The target was a MerR family transcriptional regulator from Clostridioides difficile, and the sequence used may represent only one domain of the protein. The binding site was a mostly helical surface with a short stretch of loop, where hydrophobic side chains lay among acidic and basic ones.

Target sequence: MEKQYFTTGEFAKLCGISKQTLIFYDKIGIFSPEYKDKNNYRYYSVYQYDTLDILQSLREIGMSLEEIKEYIQNRTPQLCVKMLKEEEKKIREKIKKLRKISSKMQNRINITVEGMSKMNSAEI

The starting design was a 65-residue minibinder with two helices joined by a loop: MKTKYDKQLEKEAKKYLFVLLDVIDQFVKIFSKDDEYSEEDKKDAKEQFKYLSDSLIDLLKELEN

The two are predicted to dock like this:
């Protein structure tokens, strides 16, 4: 007989995250249990696993919880495409900025090496 | 030539790009099974996911150079 519902602790273990994370997601309304009993114990269904897995992947790429809430609640093909295009743009811009910093650091090193060579020649 | 800073940038960027590619794969699977959307909308979304996946793969290749 396959288990249909999990407590917060059981679901957290299944998904590889903390109980505190699941409770937090419920409190902010991004990911909530299938139902709560009359004692307010949380019960998650096995069918919620894929949704949490996608949520965690989106967090890993740096999406805000507000953006993820919108996508989890309103998953259309068009919204998902739009979201992913925005994330690609962000990473491309980050790479460009970081490469600019690396180029400036290399130019500074080259200037220092040239200055040191000039100073050594003057001393000899 | 690649500096230590450039190698660290490459590692961090590859991690994010692989996660993005995995998310695209998950969306393709979800929408392929969903009967709520027309076959035209599903086809359009799959084409856009493919273009985006190819763009991300090209970016991975750029990072290695």

All structures and binding effects described here were predicted from computer models of the interface, and none was measured. Each variant was made from the current lead, meaning the best design up to that point, and compared with it.

## Variant 1: Y37->W

The substitution Y37->W, in the loop between the binder's helices, was predicted to be neutral. The tyrosine had rested against target P77 and formed a hydrogen bond to the backbone of target R75. Tryptophan lost that bond but touched both T76 and P77, so the broader contact may have offset the loss. Elsewhere, binder D22 came close to the like-charged target D53. The starting design remained the current lead.

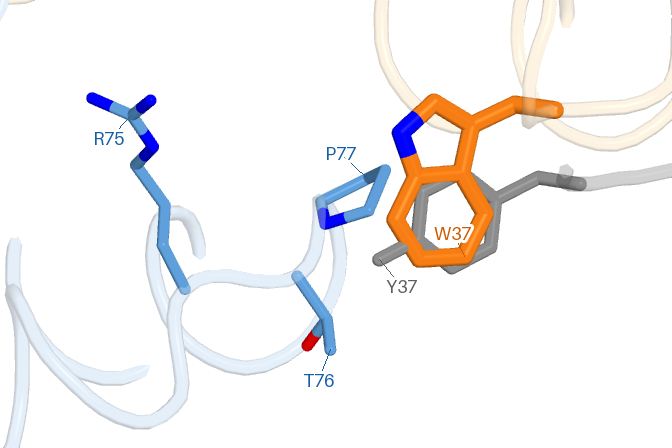
Y37->W is shown beside target R75, T76 and P77, with the old side chain in gray, the new one in orange and target residues in blue. Here and below, any dashes link polar atoms that lie close in one sampled model; some don't hold up in repeat predictions, and the text doesn't count them.

## Variant 2: Y5->M

Computed binding hardly changed with Y5->M, near the beginning of helix 1. The tyrosine had only grazed target L98, whereas the flexible methionine lay against target M105, and binder Y37 picked up a contact with target T76. These additions at the margins of the interface apparently counted for little, and Y5 was kept.

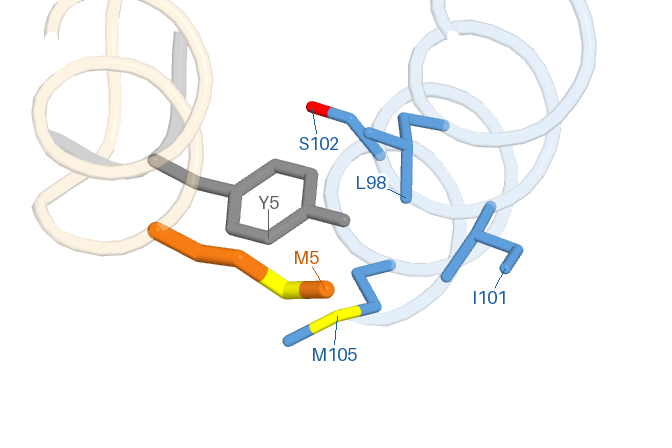
Y5->M is shown with target L98, I101, S102 and M105.

## Variant 3: Q48->L

In helix 2, Q48->L was predicted to be strongly deleterious. The glutamine had touched target V81 while forming a hydrogen bond to target K85. Leucine has no side-chain group that can accept such a bond, which may have contributed to the decline. The variant could not be placed reliably on the target, however, so its contacts were unknown. It was discarded.

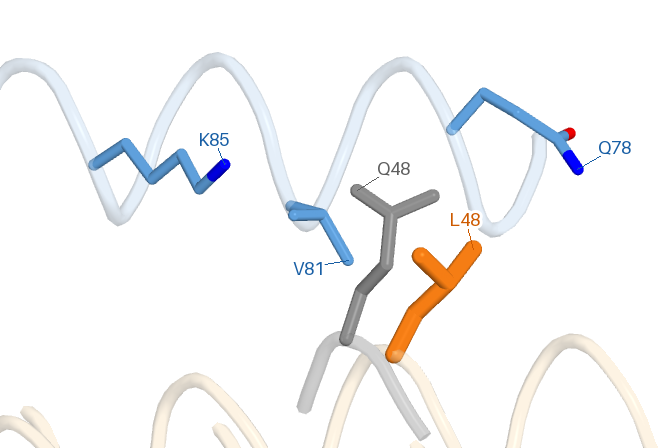
Q48->L is shown with target Q78, V81 and K85.

## Variant 4: F31->I

Computed binding went down with F31->I, at the far end of helix 1. The phenylalanine ring had nestled against target R75, T76, P77 and C80, where a loop ran into a helix. No dependable model of the new complex emerged, but a shorter, branched side chain plausibly could not cover the same surface. F31 stayed.

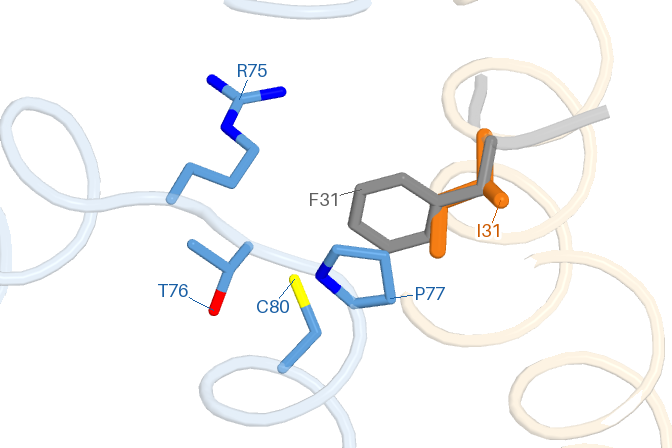
F31->I is shown with target R75, T76, P77 and C80.

## Variant 5: F49->L

The helix 2 substitution F49->L left computed binding about level. Phenylalanine had reached target C80, V81 and L84, of which leucine retained only V81. Binder I24 also lost touch with target L84, and binder F31 with target R75 and T76, while binder Y37 gained T76. The thinner contacts did not explain the unchanged result, which suggested that a smaller hydrophobic residue could suffice here. The substitution was not adopted.

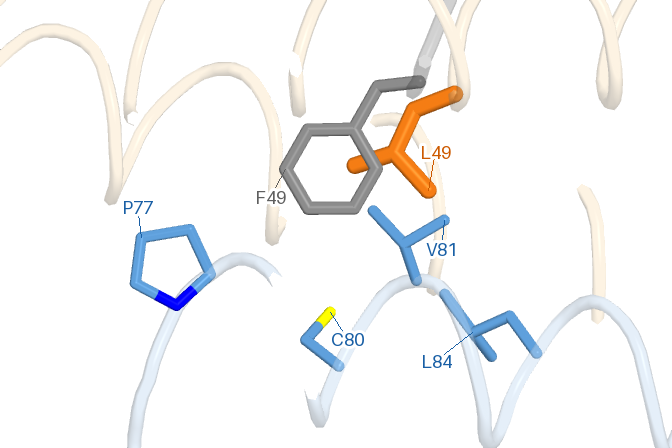
F49->L is shown with target P77, C80, V81 and L84.

## Variant 6: D22->H

In helix 1, D22->H was predicted to boost binding. The aspartate had made no lasting contact with the target, whereas histidine formed a hydrogen bond to target D53. Binder Y37 also gained contact with target T76. Replacing a negative charge near an acidic residue with a hydrogen-bond donor probably relieved repulsion as well as adding an attraction. This variant became the current lead.

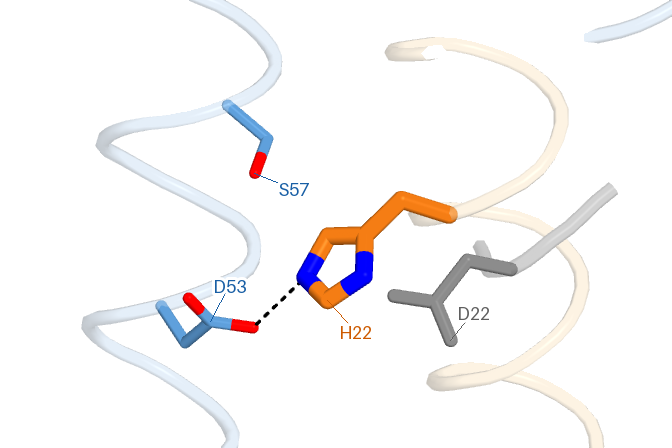
D22->H is shown with target D53 and S57.

## Variant 7: Y16->I

Little happened to computed binding when Y16->I was introduced into helix 1. In the current lead, the tyrosine lay against target I61 and I91 and donated a hydrogen bond to target E87. Isoleucine preserved the hydrophobic contacts but lost the bond, and a hydrogen bond from binder Q26 to target D53 also disappeared. Nonpolar contact therefore seemed to be the main contribution of this position. Y16 was retained.

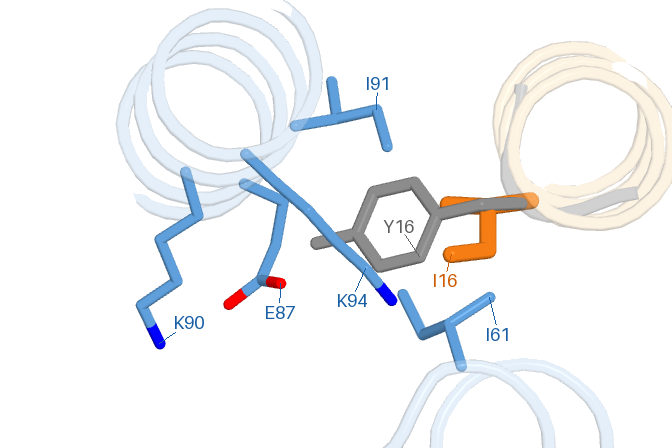
Y16->I is shown with target I61, E87, K90, I91 and K94.

## Variant 8: H22->N + F49->Y

The combination H22->N + F49->Y, with one substitution in each helix, was predicted to diminish binding. Asparagine merely brushed target D53 and S57, giving up the histidine's hydrogen bond. Tyrosine kept the ring's contacts with target C80, V81 and L84 and added a hydrogen bond to the backbone of target P77. Binder V19 lost contact with target E60, and binder Q26 lost its bond to target D53.

Weaker engagement of D53 was a plausible cause, but neither substitution was tested alone, so a cost from the tyrosine could not be excluded. Neither was carried forward.

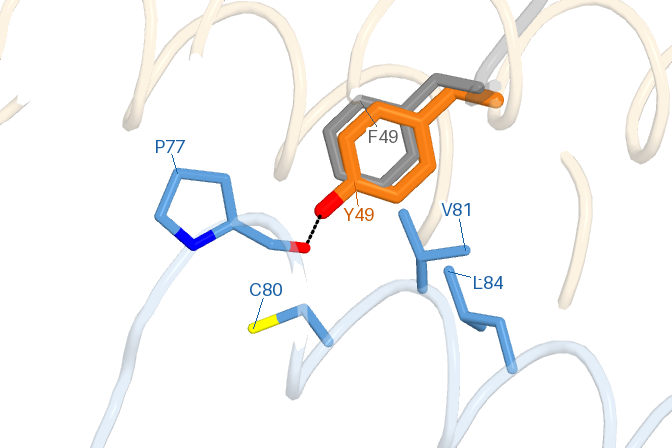
F49->Y is shown with target P77, C80, V81 and L84.

## Variant 9: F49->R

With F49->R in helix 2, computed binding went down sharply. The modelling gave no trustworthy arrangement of the complex. Because the phenylalanine had faced the nonpolar target residues C80, V81 and L84, the likely difficulty was the cost of burying a charged group among them. That reading also fitted the earlier tolerance of leucine, which was smaller but still hydrophobic. The current lead kept F49.

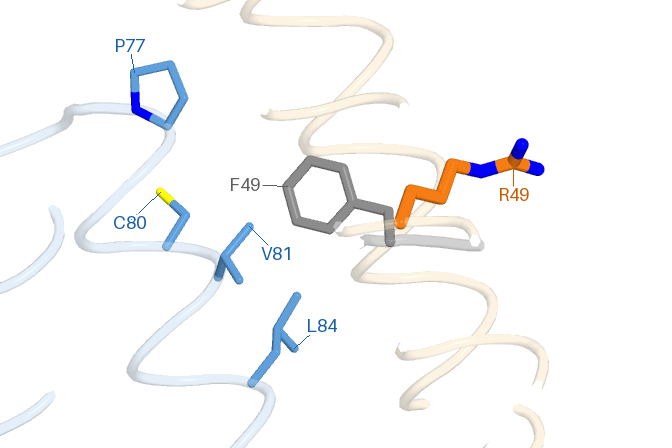
F49->R is shown with target P77, C80, V81 and L84.

## Variant 10: Y16->W + V19->W

On neighboring turns of helix 1, Y16->W + V19->W was predicted to be highly deleterious. Binder W16 touched target I91 and K94 but lacked the tyrosine's contact with I61 and its hydrogen bond to E87. Binder W19 kept the valine's contacts with target S57 and E60, yet it too lost I61. Binder K15, Q26 and Y37 also lost interactions with target E60, D53 and T76, respectively.

The bulky rings may have prevented the helix from settling around I61, although their separate effects were unknown. The pair was rejected.

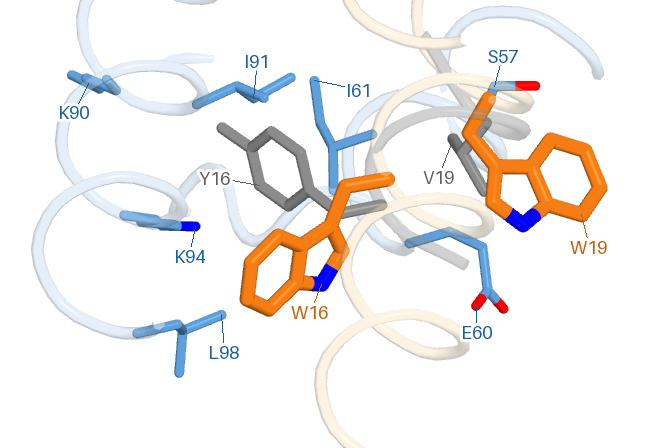
Y16->W + V19->W is shown with target residues including S57, E60, I61, I91 and K94.

## Variant 11: L17->Y

The substitution L17->Y, in the middle of helix 1, was predicted to diminish binding greatly. Leucine had made a hydrophobic contact with target I91. A larger ring with a polar hydroxyl may have fitted poorly in that space, but the variant's position on the target was too uncertain to confirm this. L17 was left in place.

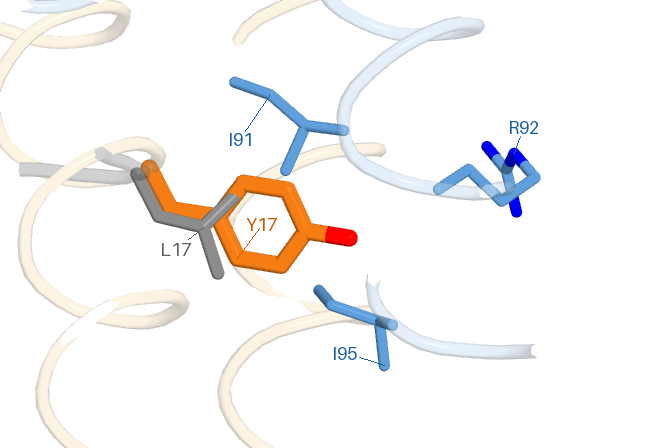
L17->Y is shown with target I91, R92 and I95.

## Variant 12: T3->L

In the binder's N-terminal loop, T3->L was predicted to be neutral. Threonine had scarcely reached target I109, while leucine settled against both M105 and I109. As with Y5->M, extra hydrophobic contact at this end brought no clear return, perhaps because the end of the chain was mobile and exposed. The current lead was unchanged.

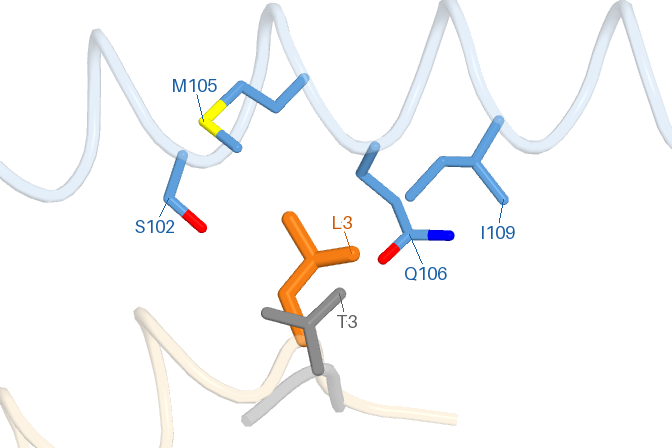
T3->L is shown with target S102, M105, Q106 and I109.

## Variant 13: Q48->L + L59->I

Computed binding went down for Q48->L + L59->I, both in helix 2. Binder L48 still touched target V81 but had no hydrogen bond to K85. Binder I59 met target R92 and I95, just as leucine had. Elsewhere, binder L52 gained contact with target V81, while binder A13 and Y37 lost contact with target I95 and T76, respectively.

The earlier result for Q48->L alone made it the likelier cause. The decline was milder this time, but the current lead had changed in between, so the difference could not be credited to L59->I. Both substitutions were set aside.

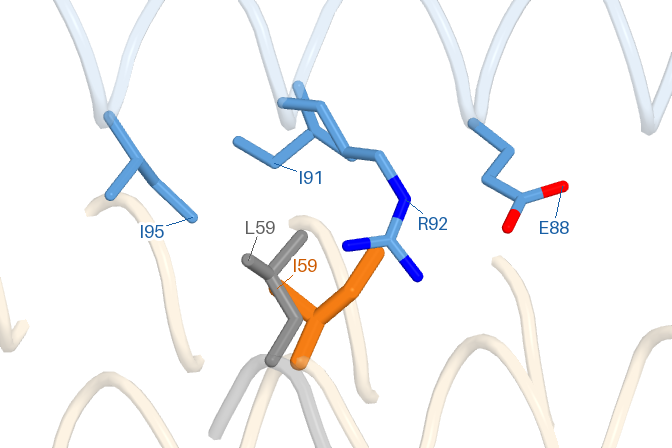
L59->I is shown with target E88, I91, R92 and I95.

## Variant 14: A13->L

The helix 1 substitution A13->L was predicted to be beneficial. Alanine had reached only target I95, whereas leucine extended to I91, K94 and L98 as well. It probably filled spare room among these side chains, including the nonpolar stem of the lysine. Binder M1 gained a backbone hydrogen bond with target Q106, although binder Q26 lost its bond to target D53 and binder Y37 its contact with target T76. L13 joined H22 in the current lead.

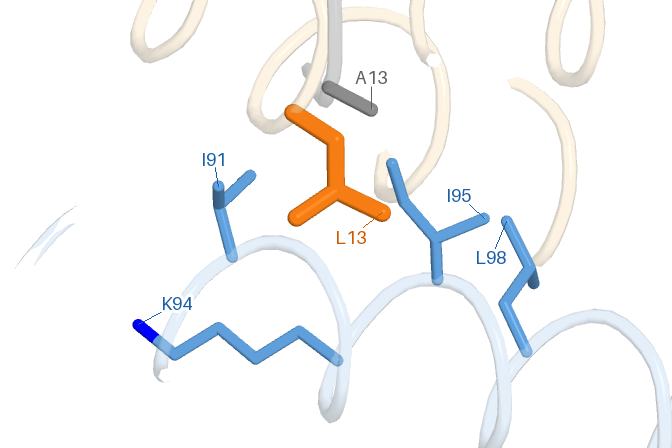
A13->L is shown with target I91, K94, I95 and L98.

## Variant 15: Q26->I + E62->I

Computed binding went up with Q26->I + E62->I. In helix 1, glutamine had touched target I54, and isoleucine spread across D50 and D53 as well. In helix 2, position 62 kept its backbone hydrogen bond with target R99 and gained no new partner. Binder D6 and K29 acquired contacts with target L98 and D50, respectively, while binder V23 lost target L58 and binder K2 approached the like-charged target R99.

A closer fit at position 26 was one possible explanation, but the two substitutions were not tested separately. Both entered the current lead.

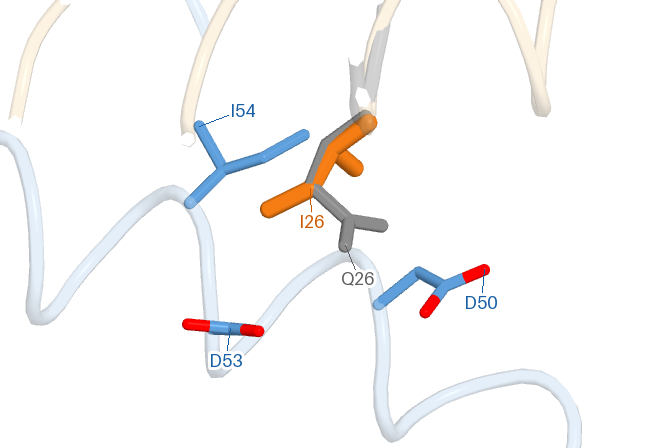
Q26->I is shown with target D50, D53 and I54.

## Variant 16: D41->Y

Near the start of helix 2, D41->Y left computed binding essentially unchanged. Aspartate had only skimmed target Q78, while the tyrosine lay against P77 and Q78, and binder L52 gained contact with target V81. The added surface may have been too peripheral to matter, and the substitution was not kept.

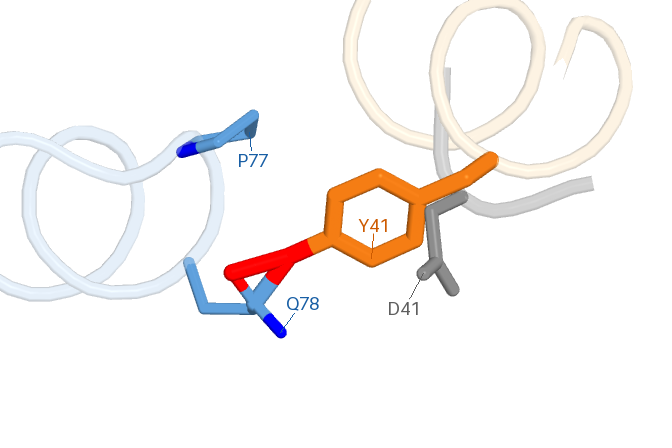
D41->Y is shown with target P77 and Q78.

## The resulting design

The best design carried A13->L + D22->H + Q26->I + E62->I. It was predicted to bind far better than the starting design, and its interface was modelled with confidence.

Final sequence: MKTKYDKQLEKELKKYLFVLLHVIDIFVKIFSKDDEYSEEDKKDAKEQFKYLSDSLIDLLKILEN

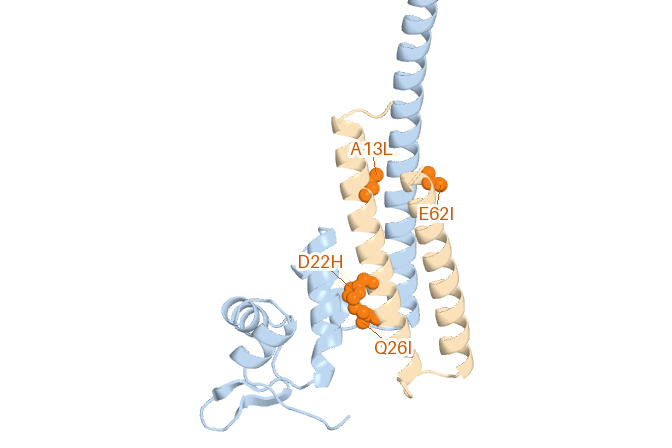
The whole final complex is shown with the target in pale blue, the binder in pale orange and the side chains that differ from the start as orange spheres.

## What the target wanted from a binder

The predictions favored a hydrophobic face with side chains sized to the available space. Around target I91 and I95, this meant leucine rather than alanine at binder position 13, and leucine rather than tyrosine at 17. Beside target I61, either tyrosine or isoleucine served at binder position 16, with valine at 19. Along target R75 to L84, the models preferred phenylalanine to isoleucine at binder position 31 and accepted phenylalanine or leucine at 49.

Alongside that face, the predictions favored matched polar partners: binder H22 as a hydrogen-bond donor to target D53, and binder Q48 as an acceptor for target K85. Isoleucines at binder positions 26 and 62 were favored as a pair, whereas new contacts at positions 3, 5, 37 and 41 offered little. The changes to avoid, according to the models, were arginine at binder position 49, tyrosine at 17, paired tryptophans at 16 and 19, and leucine in place of the polar amide at 48.